# Tuning a minibinder against a proteasome assembly chaperone family protein

The starting design was a 76-residue, three-helix minibinder set against a proteasome assembly chaperone family protein from Methanomicrobia.

Target: MAILIDEYKLKELNLQDATVIDGFSSSGMISAIVANYIVDTLKLDQISVLDSDNFPAVAMIYGSKPKYPARIFADEKKKIVIFLSEFTPEEHLVKPMANTILSWAKENKCRRVITAEALLSKEDQAYKEHMAYGVGNVDSARRDLETQDINQLRTGIITGVSAELLNTGMRLNFDVICLLAEINSNHGISAVVAAAKVIEAIAKLLPNVAIDTAALYAEAEKFESWVNEQQTPLQMFG

Starting binder: NKLLEQAKFLYKFAKYLNPKDGDEEDEEALDVAEEYIDKAESASSSGNPSEVKAALQFVFNILILIFVRAIRRRSR

Folding the sequences together gives this model.
Amino acid sequence: MAILIDEYKLKELNLQDATVIDGFSSSGMISAIVANYIVDTLKLDQISVLDSDNFPAVAMIYGSKPKYPARIFADEKKKIVIFLSEFTPEEHLVKPMANTILSWAKENKCRRVITAEALLSKEDQAYKEHMAYGVGNVDSARRDLETQDINQLRTGIITGVSAELLNTGMRLNFDVICLLAEINSNHGISAVVAAAKVIEAIAKLLPNVAIDTAALYAEAEKFESWVNEQQTPLQMFG
Amino acid sequence: NKLLEQAKFLYKFAKYLNPKDGDEEDEEALDVAEEYIDKAESASSSGNPSEVKAALQFVFNILILIFVRAIRRRSR
Repeated sequence: MAILIDEYKLKELNLQDATVIDGFSSSGMISAIVANYIVDTLKLDQISVLDSDNFPAVAMIYGSKPKYPARIFADEKKKIVIFLSEFTPEEHLVKPMANTILSWAKENKCRRVITAEALLSKEDQAYKEHMAYGVGNVDSARRDLETQDINQLRTGIITGVSAELLNTGMRLNFDVICLLAEINSNHGISAVVAAAKVIEAIAKLLPNVAIDTAALYAEAEKFESWVNEQQTPLQMFG
Repeated sequence: NKLLEQAKFLYKFAKYLNPKDGDEEDEEALDVAEEYIDKAESASSSGNPSEVKAALQFVFNILILIFVRAIRRRSR
């Protein structure tokens, strides 16, 4: 049974050689933080909406405006494209949404697709010691990782939209890079640091775009301070 | 139910930050997030895992937006 995902374009841009970033919420918070941070920081314009009969019927209202559940953002000069969703794809949407990204990227003659995933660390490892890794689906993608001194994951399992992007991209000989950042399962805030490490790796792959990650690390510092405040002994016995 | 406990923990942190870094829109969004945490708890008690998942997705989406907006305000 075929699931149809339609694009409704708002702008026509020349996005040849652009890097496409998969911001669908398929790996918990990392992809969503990366996508929303880049869109906001680089002030990307919305160029399309995506719709399907199989998408959840949802609208998030913010600033008195509904946010369409799946959207595409881009900047023609910066050669960056972001696919962003307000929902996490259910299993039956994983392949259709991944294939939509790849078909779109090929039709627009984009250079590559980048996706992001979490990599669980040992529970007692400090997030400051967390690492980021890359997986390239074809030789040229792996060469790009090597050139930018991005550590390559030797062994692991990737699932969901990212797995489909890697697999189908390999069959189509289209470059896909999955960036994985370590998190621990204890606190969602470690995803903010993980997102910062993914963004830093993306910036290495985008030679003419600078993305400042200092604010993300500052957020993690606030979290650490808050956690320490929760452990004040006299307040805990009240 | 690890996801529900994570959502509650992140909500508490966002509430802690709001008087210092938030604005009126973030405060209203936190109220909505609290409503959906309550819905997730009710759905969990009723044994309705699909409703728990849907409610928590809304909570996480709201919290991400709040964090990104807070970071944006501090960068300018």

All structures and binding effects described here were computed, not measured in a laboratory.

The binder's first helix laid Phe9, Phe13 and Tyr16 against a target surface that included Phe223 and Trp226. Its second helix touched target Tyr62. Its third ran across target Val58, Met60, Met29 and Ile33, ending with Arg72 and Arg74 in salt bridges to target Asp40 and Glu219.

Each round tested one binder mutation against the template, meaning the best design so far.

## Round 1: Glu25→Gln

In complex with the target, the Glu25→Gln variant was predicted to be affinity-neutral. Glu25, in the second helix, had packed against target Tyr62. Glutamine kept that contact and reached target Gly63, hydrogen bonding to its backbone. The extra bond brought no evident benefit, and the template stayed as it was.

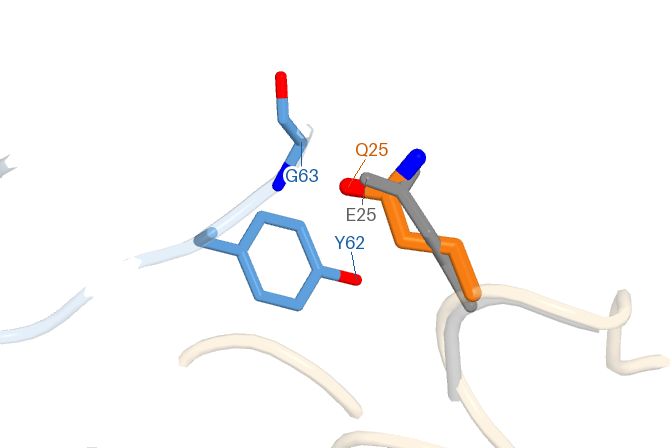
Glu25→Gln beside target Tyr62 and Gly63, with the old side chain gray, the new one orange and target residues blue. These views use one predicted model apiece and draw its polar contacts as dashes; some don't hold up in repeat predictions, and the text doesn't count them.

## Round 2: Lys53→Arg

When introduced into the binder, Lys53→Arg had no appreciable effect on predicted binding. Lys53, in the third helix, had formed a salt bridge with target Glu90, whereas arginine found no lasting partner. The bridge therefore seemed dispensable, as ion pairs exposed to water often are. Lysine stayed.

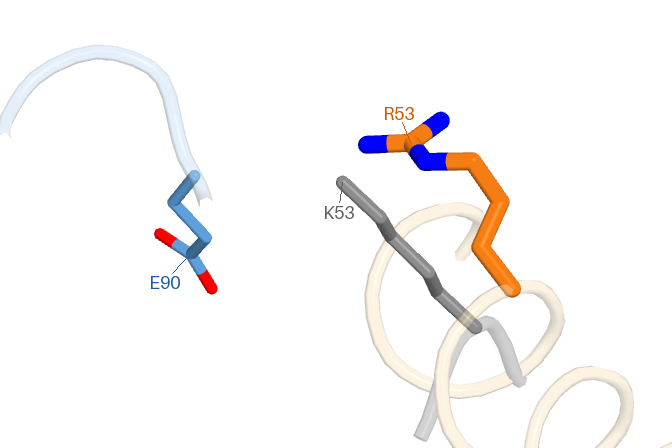
Lys53→Arg with target Glu90.

## Round 3: Arg74→Phe

Arg74→Phe was expected to leave the complex about as stable as before. Near the end of the third helix, Arg74 had paired with target Glu219 while lying against the like-charged Lys222. Phenylalanine kept only the packing on Lys222. Losing an attraction and a repulsion together may have evened out, and the mutation was not adopted.

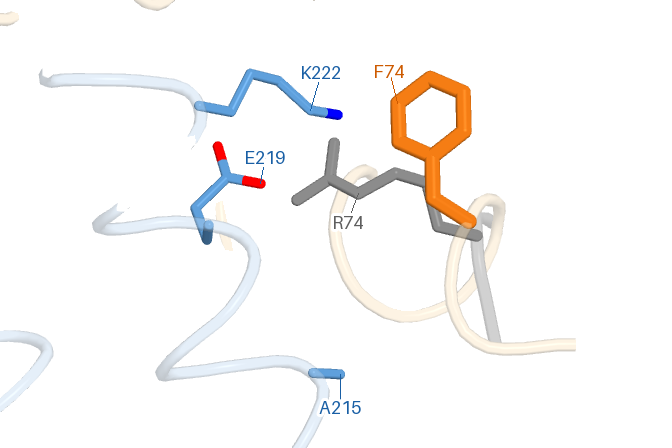
Arg74→Phe with target Ala215, Glu219 and Lys222.

## Round 4: Gln57→Asn

The Gln57→Asn variant was computed to be neutral for affinity. Shortening this third-helix amide replaced a hydrogen bond to target Thr88 with simple packing on the same residue. That bond apparently contributed little, and the template kept glutamine.

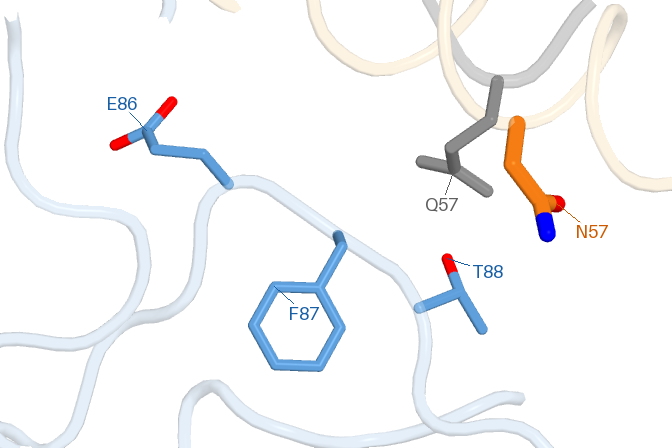
Gln57→Asn with target Glu86, Phe87 and Thr88.

## Round 5: Arg74→Asn

Introducing Arg74→Asn made little difference to modelled binding. The short, neutral side chain gave up the salt bridge and only grazed target Glu219 and Lys222. Elsewhere, binder Leu17 met target Glu219 while binder Leu10 left target Met29. As in round 3, this template tolerated losing the arginine but gained nothing, so it was unchanged.

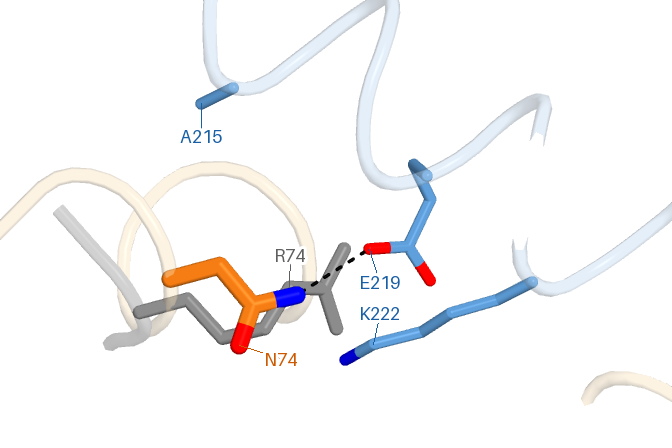
Arg74→Asn with target Ala215, Glu219 and Lys222.

## Round 6: Ile71→His

Ile71→His was expected to weaken the complex. Ile71, in the third helix, had nestled against target Tyr37, Ala215 and Glu219. The histidine variant could not be placed reliably, so its contacts were unknown. A flat, polar ring plausibly fitted this site less well than a branched hydrocarbon. Isoleucine was retained.

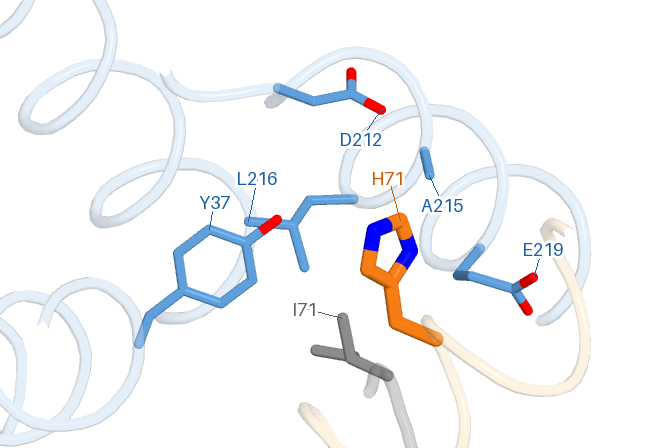
Ile71→His with target Tyr37, Asp212, Ala215, Leu216 and Glu219.

## Round 7: Asp21→Thr

The Asp21→Thr variant came out as affinity-neutral in the prediction. Asp21, in the loop after the first helix, had formed a salt bridge with target Lys222; threonine made no persistent contact. Packing along the first helix rearranged, and binder Arg69 lost its hydrogen bond to target Tyr62. This salt bridge also looked optional, and the mutation was set aside.

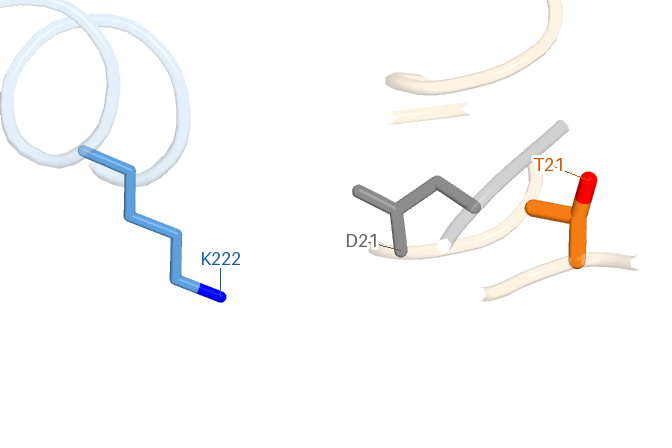
Asp21→Thr with target Lys222.

## Round 8: Leu10→Val

Placed in the binder, Leu10→Val left predicted binding essentially unaltered. Leu10, in the first helix, had touched target Met29 and Gly188. The shorter valine reached neither consistently, and binder Gln6 lost its hydrogen bond to the backbone of target Ser185. These contacts seemed to bear little load. Leucine stayed.

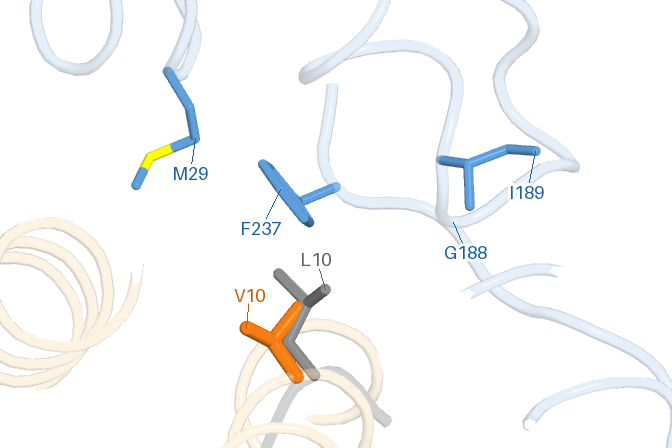
Leu10→Val with target Met29, Gly188, Ile189 and Phe237.

## Round 9: Leu65→Tyr

Leu65→Tyr was expected to strengthen the complex greatly. Both side chains packed from the third helix onto target Tyr62, but with tyrosine the binder shifted its pose. Binder Phe9 left target Trp226 and settled against Met29, Gly188 and Ile189, while binder Gln6 and Leu10 lost contacts with target Ser185 and Gly188, respectively.

The broader aromatic ring may have suited target Tyr62 better and reseated the whole binder, although the local and distant effects could not be separated. This variant became the template.

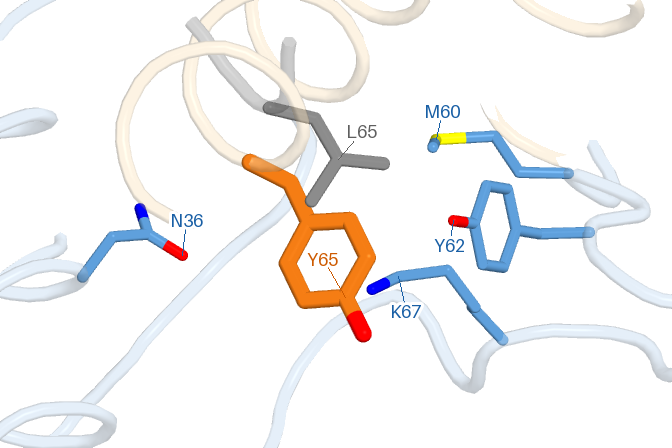
Leu65→Tyr with target Asn36, Met60, Tyr62 and Lys67.

## Round 10: Arg74→Asn

On the Tyr65 template, Arg74→Asn was predicted to be strongly affinity-reducing. Arginine had both packed and formed a salt bridge with target Glu219, while asparagine again only brushed Glu219 and Lys222. The pose moved, and binder Phe9 returned to target Trp226, abandoning Met29, Gly188 and Val192.

The same mutation had been neutral in round 5, which suggested that Arg74 helped hold the new pose. A result obtained on one template need not transfer to the next. Arginine was kept.

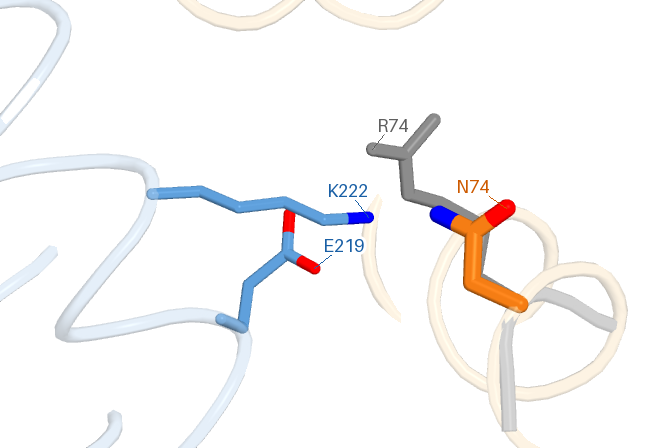
Arg74→Asn with target Glu219 and Lys222.

## Round 11: Lys12→Arg

When introduced, Lys12→Arg had no clear effect on computed binding. Lys12, in the first helix, had rested on target Phe223 and Trp226; arginine made only glancing contact with Phe223. Some packing was lost elsewhere too, and the contacts did not explain why this cost so little. The template was unchanged.

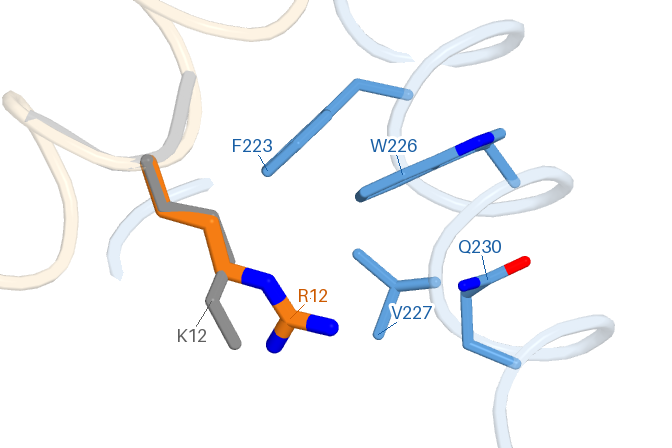
Lys12→Arg with target Phe223, Trp226, Val227 and Gln230.

## Round 12: Phe58→Val

Phe58→Val was expected to weaken the complex severely. From the third helix, Phe58 had filled a largely nonpolar site formed by target Pro56, Val58, Met60, Pro69, Glu86 and Phe87. Valine held on to none of these, and binder Phe9 and Phe13 also lost some packing. It was probably too short to occupy the site, and phenylalanine stayed.

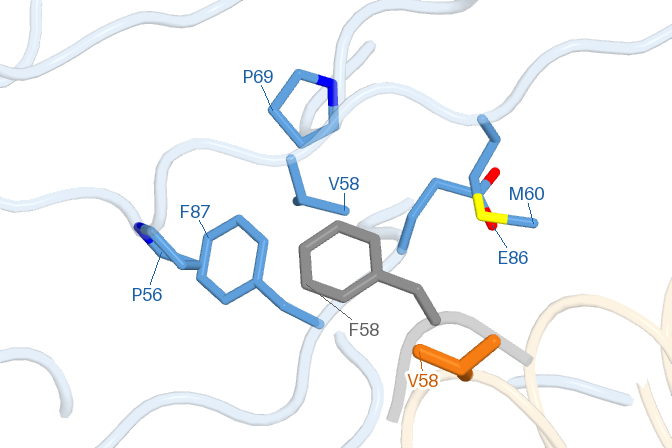
Binder Phe58→Val with target Pro56, Val58, Met60, Pro69, Glu86 and Phe87.

## Round 13: Phe58→Leu

The Phe58→Leu variant was modelled as affinity-neutral. Leucine lost target Pro56, Pro69 and Phe87, but still packed on Val58, Met60 and Glu86 and added Ala59. Taken with the valine result, this suggested that the site needed hydrophobic reach more than an aromatic ring. With no gain, the template kept phenylalanine.

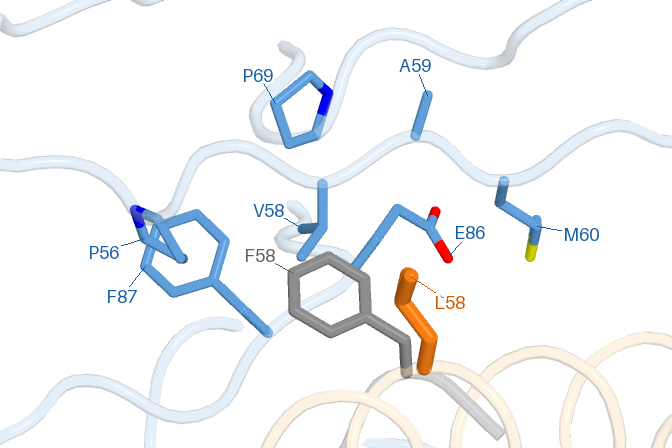
Binder Phe58→Leu with target Pro56, Val58, Ala59, Met60, Pro69, Glu86 and Phe87.

## Round 14: Ile62→Gln

Introducing Ile62→Gln improved predicted binding to the target. Binder Ile62, in the third helix, had packed on target Met60, Tyr62 and Lys67. Glutamine gave up Tyr62, stayed against Met60 and hydrogen bonded to Lys67. It likely suited this mixed surface because its methylenes could pack on methionine while its amide engaged lysine.

The gain came even though binder Arg76 now lay near the like-charged target Lys43. This variant became the template.

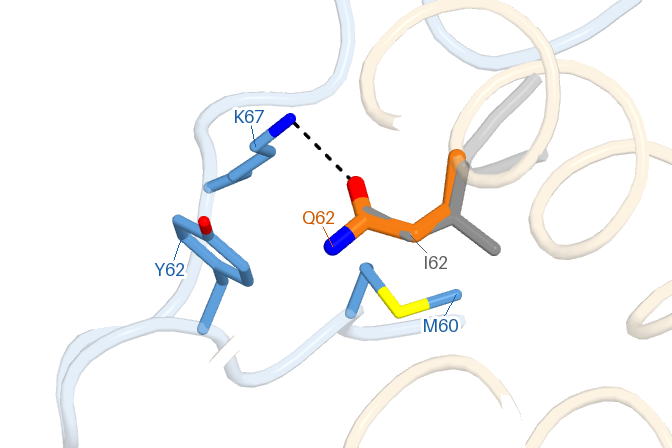
Binder Ile62→Gln with target Met60, Tyr62 and Lys67.

## Round 15: Tyr16→Phe

Tyr16→Phe was expected to leave the strength of the complex about the same. Both rings packed from the first helix onto target Phe223 and Trp226, and phenylalanine also touched Lys222. The hydroxyl thus seemed unimportant, and the mutation was not carried forward.

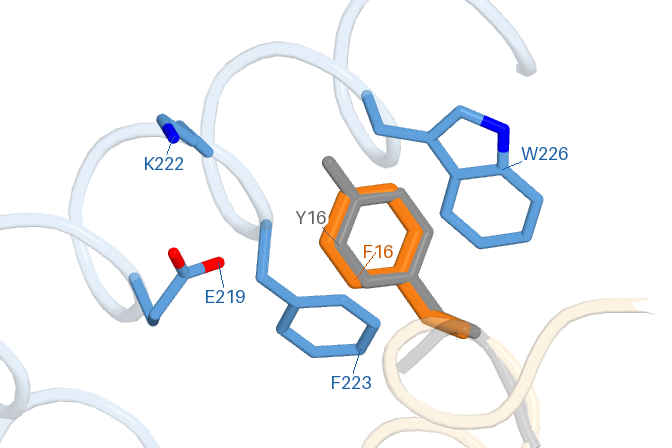
Tyr16→Phe with target Glu219, Lys222, Phe223 and Trp226.

## The resulting design

The best design combined Leu65→Tyr and Ile62→Gln. It was predicted to bind far better than the starting design, with a confidently modelled interface.

Final binder: NKLLEQAKFLYKFAKYLNPKDGDEEDEEALDVAEEYIDKAESASSSGNPSEVKAALQFVFNQLIYIFVRAIRRRSR

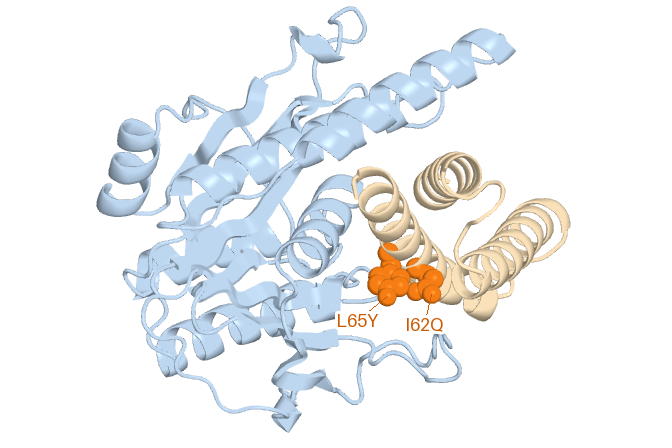
The whole final complex, with the target pale blue, the binder pale orange and the side chains that differ from the start shown as orange spheres.

## What this target wants from a binder

The predictions favored an interface built around the binder's third helix. They called for a large hydrophobe at position 58, either phenylalanine or leucine, and for tyrosine at 65 against target Tyr62. Glutamine suited position 62, where target Met60 adjoined Lys67, and isoleucine suited position 71, beside target Ala215 and Leu216. Once Tyr65 was present, Arg74 facing target Glu219 mattered too.

Binder Phe9, Phe13, Ile64 and Phe67 covered the nonpolar surface around target Met29, Ile33, Val192 and Phe223, though none was varied. Either aromatic ring served at position 16, and the substitutions tried at 10, 12, 21, 25, 53 and 57 made little predicted difference.

The modelled results argued against valine at 58, histidine at 71, and asparagine at 74 alongside Tyr65. Individual hydrogen bonds and salt bridges were poor guides on their own, while the largest predicted changes all came with altered packing of binder Phe9, well away from the mutated position.